The target is a Fido domain-containing protein.

Target sequence: MNQATYVPPPVDEMRAALYALEDFLHRETALPPLVRLGLIHYQFEAIHPFLDGNGRVGRLLITLLLCRWELLSQPLLYLSAYFDAHRQTYYDLLLSVSQRGMWEEWLAFFLRGAASQAQDAVARAWRMQNLRERYREQFQTARASARLLQTVDLLFARPILTVGQVVEKLGVTIPTAQGYVDRLEEAGVLREITGQARNRVYRADEVLEAIEAVLGE

Starting binder: DDDDDDVVIFVDEKLEKAMKKFAKKRGDNFLEDLLDFLELLAKKFPGADFKAQVIPIGDDFFFVIVVDGDDGTRNVFIIDEDGDVSRYRRRLRR

The predicted pose of the binder on its target:
């Protein structure tokens, strides 16, 4: 016999506040995007993240919400690093908004952080684009078909893939997809990692490395 | 090279379904689907730390979700605009 105790009130209040925040975001479009992002960041911190107590889910939630709400561009993804480096100022400013309405100081701090991170993020984002362009040039010189070039592009969403996934995404036959994968393996772009005759899995090591670099590694 | 290589591991059906729901639908139940996914993710990986990233490529974008377990493993989920998921795992270097 197993009895789960449900604890709805704090989660329900957080959900209601998040829906109100989403509603505000979609109604208020006159403010510049970075200003809206600063206001939303404060409001999210005021709502307080989920019950896990260490903020791990909250950081994921705000990142995915901002991406979905189209407020987050790639150059601003690492604002957390700026806030961690200026931790006391960050918390003092959030408190000053709550206690004294010091919005201008909070927004100035937030915008300085965004500017600081944007200067560094261009180089990190370029890593993925540079790799993609290098692969495409390599295979264009080899007179590769348009479908092979589409397979190259697919690697960036699926750096670990199977022939069946190439079939599904590109709408080609199994022998054709296998041929593309073989070409990419011969070129050193893909490496087979399973060692079996069926359900082979291939890995794009350079793409995985580039993804890790974007993550700030 | 002393680093362990990653192996593709099937995402369980529940987690993959939850990812498809929040990634694919526009504006209908996005917030609710996302909250449901996060609850499932936290339950499946207790004690783990989470990161998220959006990676633009051309006109497309991909969600990358990173789960750093307290057992020293990193799971990385890459979710495209269709909600399809790629997953890999590696050990964290210290």
């Amino acid at each position: 016999m197993n009895q789960a105790t449900y604890v709805p009130p704090p989660v329900d209040e957080m959900r209601a506040a998040l829906y109100a925040l989403e509603d505000f975001l979609h109604r208020e479009t006159a403010l510049p995007p970075l200003v809206r992002l600063g206001l939303i960041h404060y409001q999210f911190e005021a709502i307080h993240p989920f019950l896990d107590g260490n903020g791990r889910v909250g950081r994921l939630l705000i990142t995915l919400l901002l991406c979905r709400w189209e407020l987050l561009s790639q150059p601003l993804l690492y604002l957390s690093a700026y806030f961690d480096a200026h931790r006391q100022t960050y918390y003092d400013l959030l408190l000053s908004v709550s206690q004294r309405g010091m919005w201008e100081e909070w927004l100035a701090f937030f915008l300085r952080g965004a500017a600081s991170q944007a200067q560094d993020a261009v180089a990190r984002a370029w890593r993925m684009q540079n790799l993609r362009e290098r692969y495409r040039e390599q295979f264009q010189t080899a007179r590769a078909s348009a479908r092979l070039l589409q397979t190259v592009d697919l690697l960036f969403a699926r750096p670990i893939l199977t022939v069946g996934q190439v079939v599904e995404k590109l709408g080609v036959t199994i022998p054709t997809a296998q041929g593309y994968v073989d070409r990419l393996e011969e070129a050193g772009v893909l490496r087979e990692i399973t060692g079996q005759a069926r359900n082979r899995v291939y890995r794009a090591d350079e793409v995985l490395e580039a993804i890790e670099a974007v993550l700030g590694e | 090279d002393d680093d362990d290589d990653d192996v593709v591991i099937f995402v369980d059906e529940k987690l993959e379904k939850a990812m498809k729901k929040f990634a694919k639908k526009r504006g209908d139940n996005f917030l609710e689907d996302l909250l449901d996914f996060l609850e499932l993710l936290a339950k499946k990986f207790p004690g783990a730390d989470f990161k998220a990233q959006v990676i633009p490529i051309g006109d497309d974008f991909f969600f990358v979700i990173v789960v750093d377990g307290d057992d020293g493993t990193r799971n990385v989920f890459i979710i495209d605009e269709d909600g399809d998921v790629s997953r890999y795992r590696r050990r964290l270097r210290r």

All structures and binding outcomes here are predictions from modeled complexes, not measurements.

## Trial 1: Phe30 to Leu, Ala48 to Leu

In the binder's second helix, Phe30 rests against target Leu65 and Arg68, while the binder's loop residue Ala48 makes a backbone hydrogen bond to target Arg56. The double leucine variant is predicted to lose affinity, so the starting binder remains the working design. The variant cannot be placed reliably on the target, leaving no contacts to explain the loss.

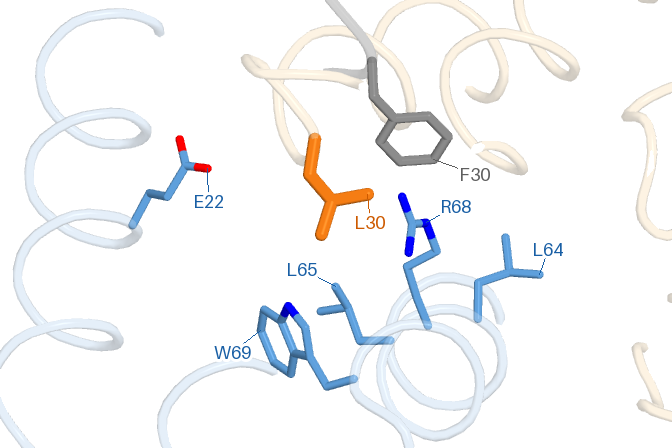
Binder Phe30 (gray) to Leu (orange), with target residues including Leu65 and Arg68 in blue. These views use one predicted model apiece and draw its polar contacts as dashes; the discussion ignores those that don't recur across predictions.

## Trial 2: Asp5 to Asn, Ile55 to Met

Binder Asp5, in a loop, grazes target Arg203, and binder Ile55, in the first strand, lies against target Met128, Ile211 and Val214. Grafting both replacements onto the working design leaves its predicted grip about the same, and neither is kept. Asn5 remains peripheral. Met55 loses Met128 but holds the rest of the patch, apparently an adequate hydrophobic substitute.

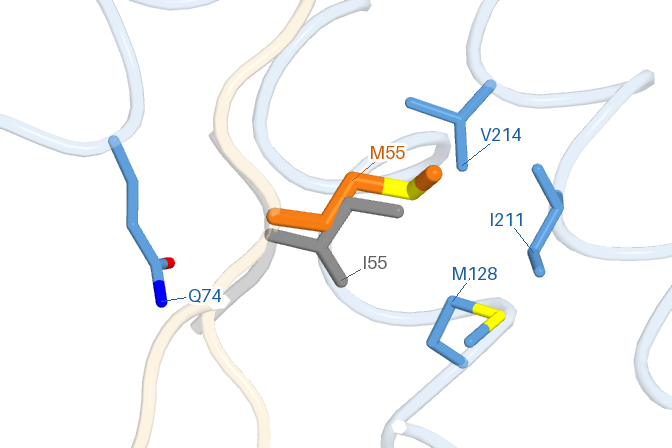
Binder Ile55 to Met, with target Met128, Ile211 and Val214.

## Trial 3: Phe10 to Asn, Ser86 to Gly

The binder's loop residue Phe10 has no lasting target contact, and its fourth-strand Ser86 only brushes target Ala157, Arg158 and Ile160. In predicted binding, the pair makes the binder superior to the working design, and both are carried forward. Neither new residue engages much, but binder Val85 gains a backbone hydrogen bond to target Arg158. Glycine may let the strand settle closer, though neither replacement is tested alone.

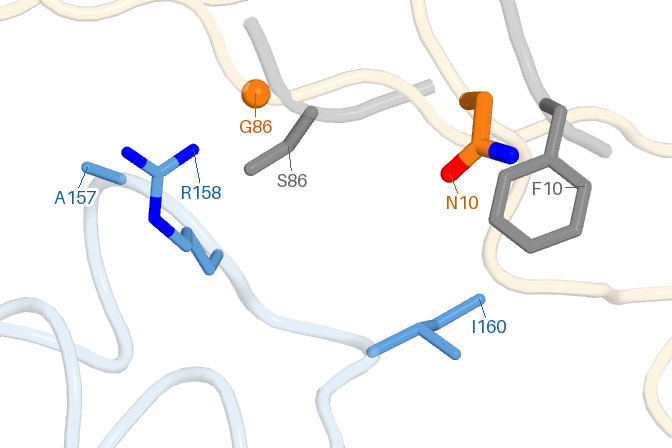
Binder Ser86 to Gly and Phe10 to Asn, with target Ala157, Arg158 and Ile160.

## Trial 4: Val66 to Met, Asp82 to Ala

Binder Val66, in the second strand, touches target Leu215, and binder Asp82 forms a salt bridge from a loop to target Lys169. The binder bearing both replacements is expected to underperform the working design and is set aside. Met66 additionally reaches target Glu217, but binder positions 82 and 80 both lose their bridges to Lys169. The lost charge pairing may outweigh the added packing.

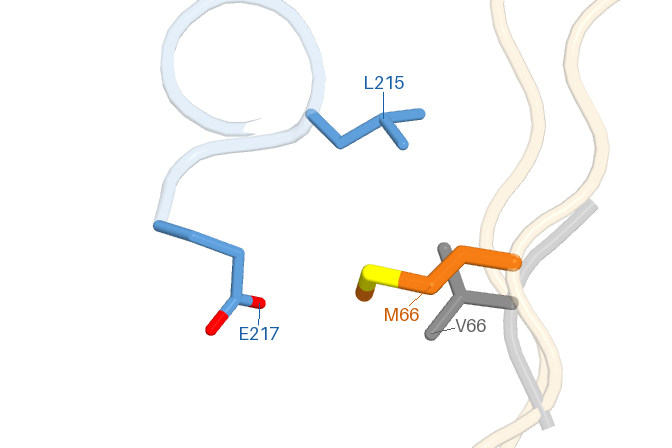
Binder Val66 to Met, with target Leu215 and Glu217.

## Trial 5: Asp5 to Tyr

In the working design, Asp5 now has no stable target contact. The tyrosine variant gains predicted affinity and becomes the working design. Its ring lies against target Ile160, Arg203 and Leu208, and binder Val7 picks up target Val201. A large ring probably anchors this loop by covering nonpolar surface that the shorter, polar Asp and Asn cannot.

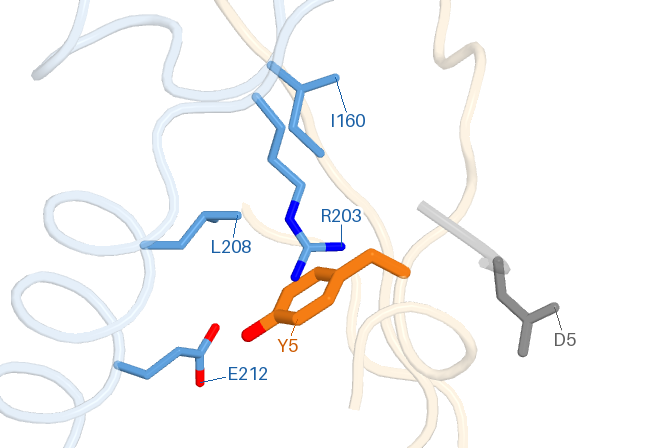
Binder Asp5 to Tyr, with target Ile160, Arg203 and Leu208.

## Trial 6: Tyr5 to Asp, Ile78 to Trp

Binder Tyr5 covers the patch just described, and binder Ile78, in the third strand, sits against target Ala157. Grafting these replacements onto the working design greatly loosens its predicted grip, so both are dropped. Asp5 gives up the ring's contacts, while Trp78 hydrogen-bonds to the Ala157 backbone. Losing the anchor likely explains part of the decline, and tryptophan's bulk may add to it.

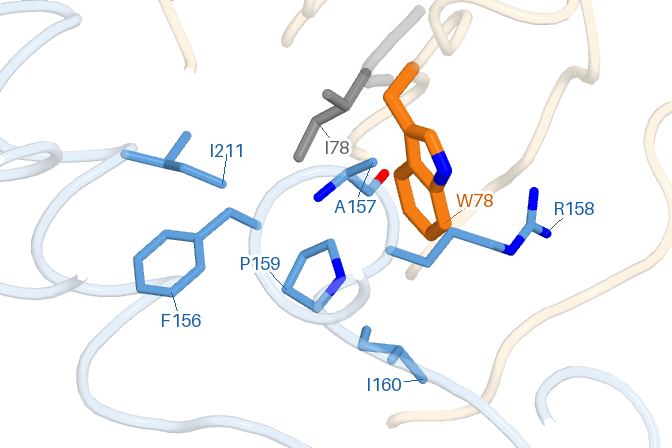
Binder Ile78 to Trp, with target Phe156, Ala157, Arg158 and Pro159.

## Trial 7: Ile55 to Val

Binder Ile55 currently leans on target Met128. In modeled binding, valine makes the binder inferior to the working design, so isoleucine stays. Val55 still touches Met128, though binder Val76 loses target Leu215. Since methionine is tolerated here, valine may simply be too small to fill the site.

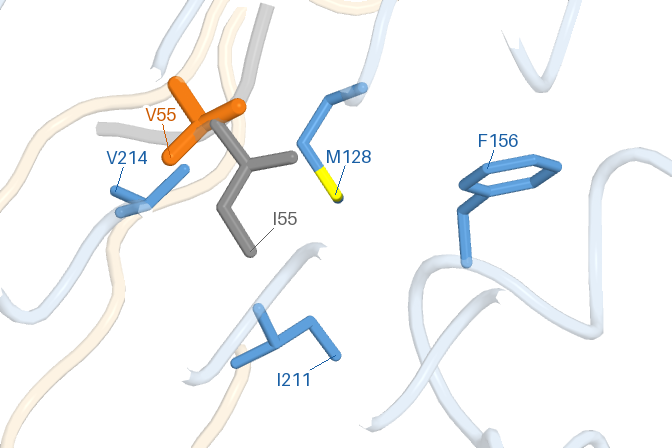
Binder Ile55 to Val, with target Met128, Phe156, Ile211 and Val214.

## Trial 8: Phe30 to Gln, Ile78 to Gln

Binder Phe30 contacts target Leu65 and Arg68, and binder Ile78 contacts target Ala157. The binder bearing both glutamines is predicted to fall far short of the working design and is discarded. Gln30 only skims target Arg68 and Trp69, Gln78 keeps Ala157, and binder Tyr5 loses much of its packing. Polar amides probably substitute poorly for hydrophobic side chains here, but each position's share is unknown.

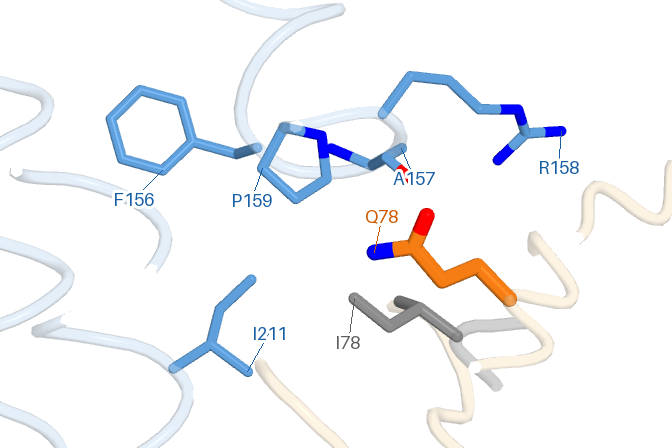
Binder Ile78 to Gln, with target Phe156, Ala157 and Pro159.

## Trial 9: Leu31 to Trp, Leu38 to Met

From the binder's second helix, Leu31 meets target Leu18 and Tyr19, and Leu38 meets target Leu60 and Leu61. This variant roughly keeps its predicted affinity and is not adopted. Trp31 adds target Leu65 and a hydrogen bond to target Glu22, while Met38 adds target Val57. Binder Leu35 and Phe50 lose some packing, so gains and losses may cancel.

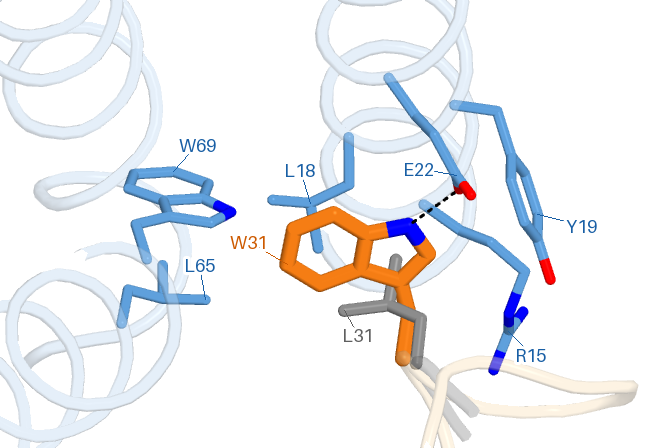
Binder Leu31 to Trp, with target Leu18, Tyr19, Glu22 and Leu65.

## Trial 10: Asp33 to Asn, Lys51 to Arg

Binder Asp33, in the second helix, has no persistent target contact, and binder Lys51, in the first strand, lightly touches target Leu60, Leu215 and Glu217. Grafting the pair onto the working design improves its predicted grip, and both are kept. Asn33 stays uninvolved, whereas Arg51 lies against Leu215 and hydrogen-bonds to its backbone. Arginine's longer reach and broad hydrogen-bonding tip offer a plausible reason, although Asn33 could also contribute.

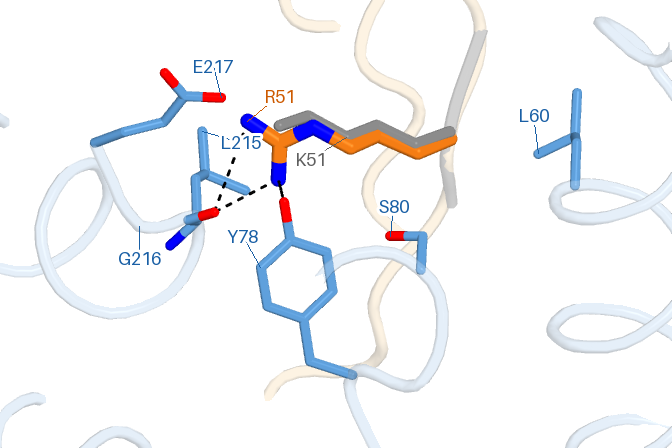
Binder Lys51 to Arg, with target Leu60, Leu215 and Glu217.

## Trial 11: Ile9 to Lys, Arg90 to Gln

The binder's loop residue Ile9 now rests on target Ile160 and Leu161, and its fourth-strand Arg90 pairs with target Glu212. These replacements are predicted to make binding inferior to that of the working design, and neither is retained. Both new residues lack steady target contact, and binder Arg74 also loses its bridge to Glu212. Putting charge on a nonpolar patch and removing it beside an acid could both be costly.

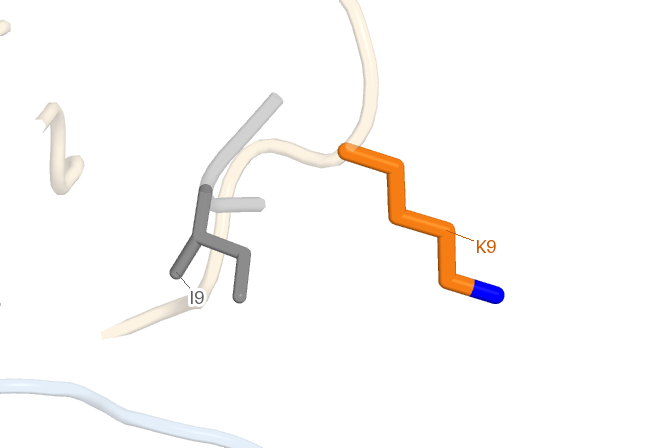
Binder Ile9 to Lys, with the old binder overlaid on the new pose and no target residue near enough to draw.

## Trial 12: Glu39 to Asp

Binder Glu39, in the second helix, makes no sustained contact with the target. The binder bearing aspartate is expected to perform like the working design, which stays unchanged. Asp39 is equally detached, so shortening this acid probably matters little.

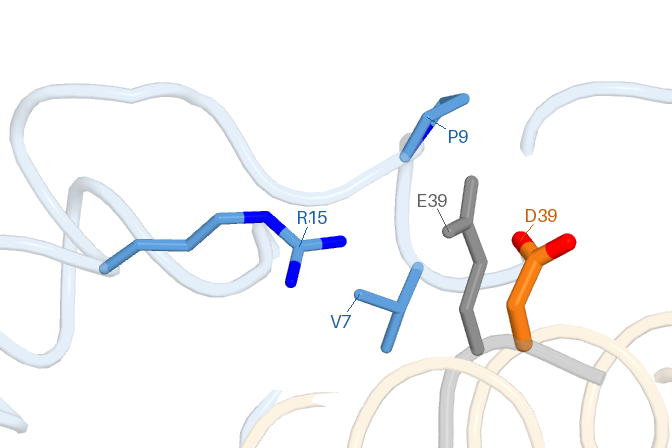
Binder Glu39 to Asp, with target Val7, Pro9 and Arg15.

## Trial 13: Ile55 to Val, Ile78 to Val

Binder Ile55 now touches target Met128 and Val214, and binder Ile78 touches target Ala157. The double valine variant loses predicted affinity and is set aside. Both valines keep those partners, but binder Gln53 loses packing against target Tyr78 and Leu215. Smaller side chains may fit less snugly, yet Val55 alone is already unfavorable, so the effect of Val78 is unclear.

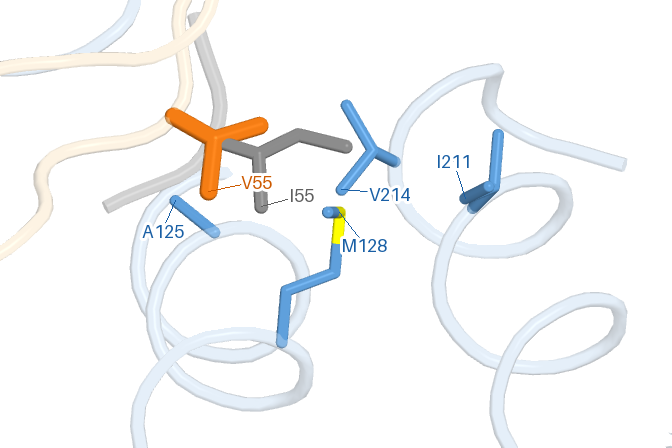
Binder Ile55 to Val, with target Ala125, Met128, Ile211 and Val214.

## Trial 14: Tyr5 to Phe

Binder Tyr5 lies across target Ile160, Arg203 and Leu208. Grafting phenylalanine onto the working design leaves its predicted grip essentially unchanged, and tyrosine stays. Phe5 covers the same residues and also touches target Glu212, suggesting that the ring matters more than the hydroxyl.

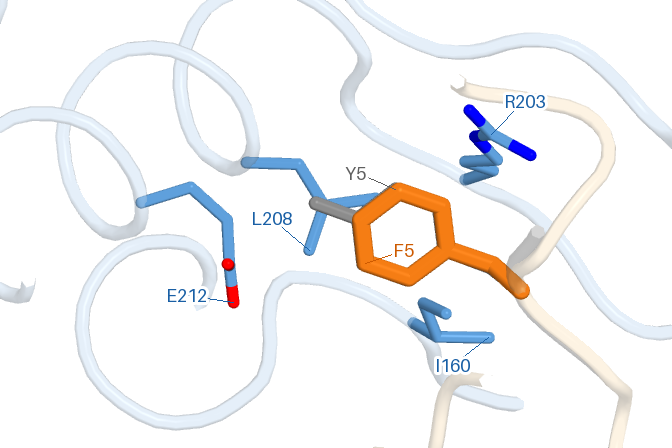
Binder Tyr5 to Phe, with target Ile160, Arg203, Leu208 and Glu212.

## Trial 15: Tyr5 to Leu, Ile9 to Thr

Binder Tyr5 spans target Ile160, Arg203 and Leu208, while binder Ile9 covers target Ile160 and Leu161. In computed binding, the pair leaves the binder inferior to the working design, and neither is kept. Leu5 no longer reaches Leu208, and Thr9 trades Leu161 for a hydrogen bond to target Gln165. Reduced nonpolar coverage at either position could account for the loss.

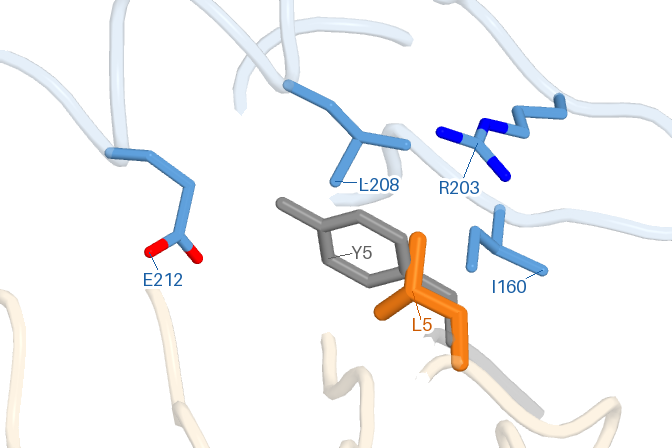
Binder Tyr5 to Leu, with target Ile160, Arg203 and Leu208.

## The best design and what the target favors

The best design carries Asp5 to Tyr, Phe10 to Asn, Asp33 to Asn, Lys51 to Arg and Ser86 to Gly. It is predicted to bind far better than the starting binder, with a confidently modeled interface.

Final binder: DDDDYDVVINVDEKLEKAMKKFAKKRGDNFLENLLDFLELLAKKFPGADFRAQVIPIGDDFFFVIVVDGDDGTRNVFIIDEDGDVGRYRRRLRR

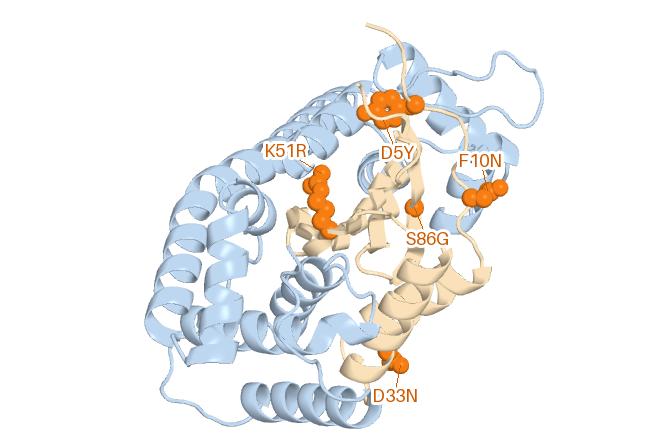
The final complex, with the target pale blue, the binder pale orange and the replaced side chains as orange spheres.

The predictions favor a broad hydrophobic interface. Binder Leu31, Leu34, Leu38 and Phe50 cover the target helices around Leu18 and Leu60, while binder Ile55, Ile78 and Tyr88 meet target Met128, Ala157 and Ile160, respectively. Binder position 5 does best with an aromatic ring, and position 55 with Ile or Met.

Paired replacements more tentatively favor hydrophobic residues at binder positions 9, 30 and 78, along with Arg51 and Gly86. They also support complementary charges, with binder Asp82 facing target Lys169 and binder Arg90 facing target Glu212.

The models argue against shrinking binder Ile55, making the hydrophobic contacts polar or removing those salt bridges. Extra bulk that merely trades one contact for another brings no predicted gain.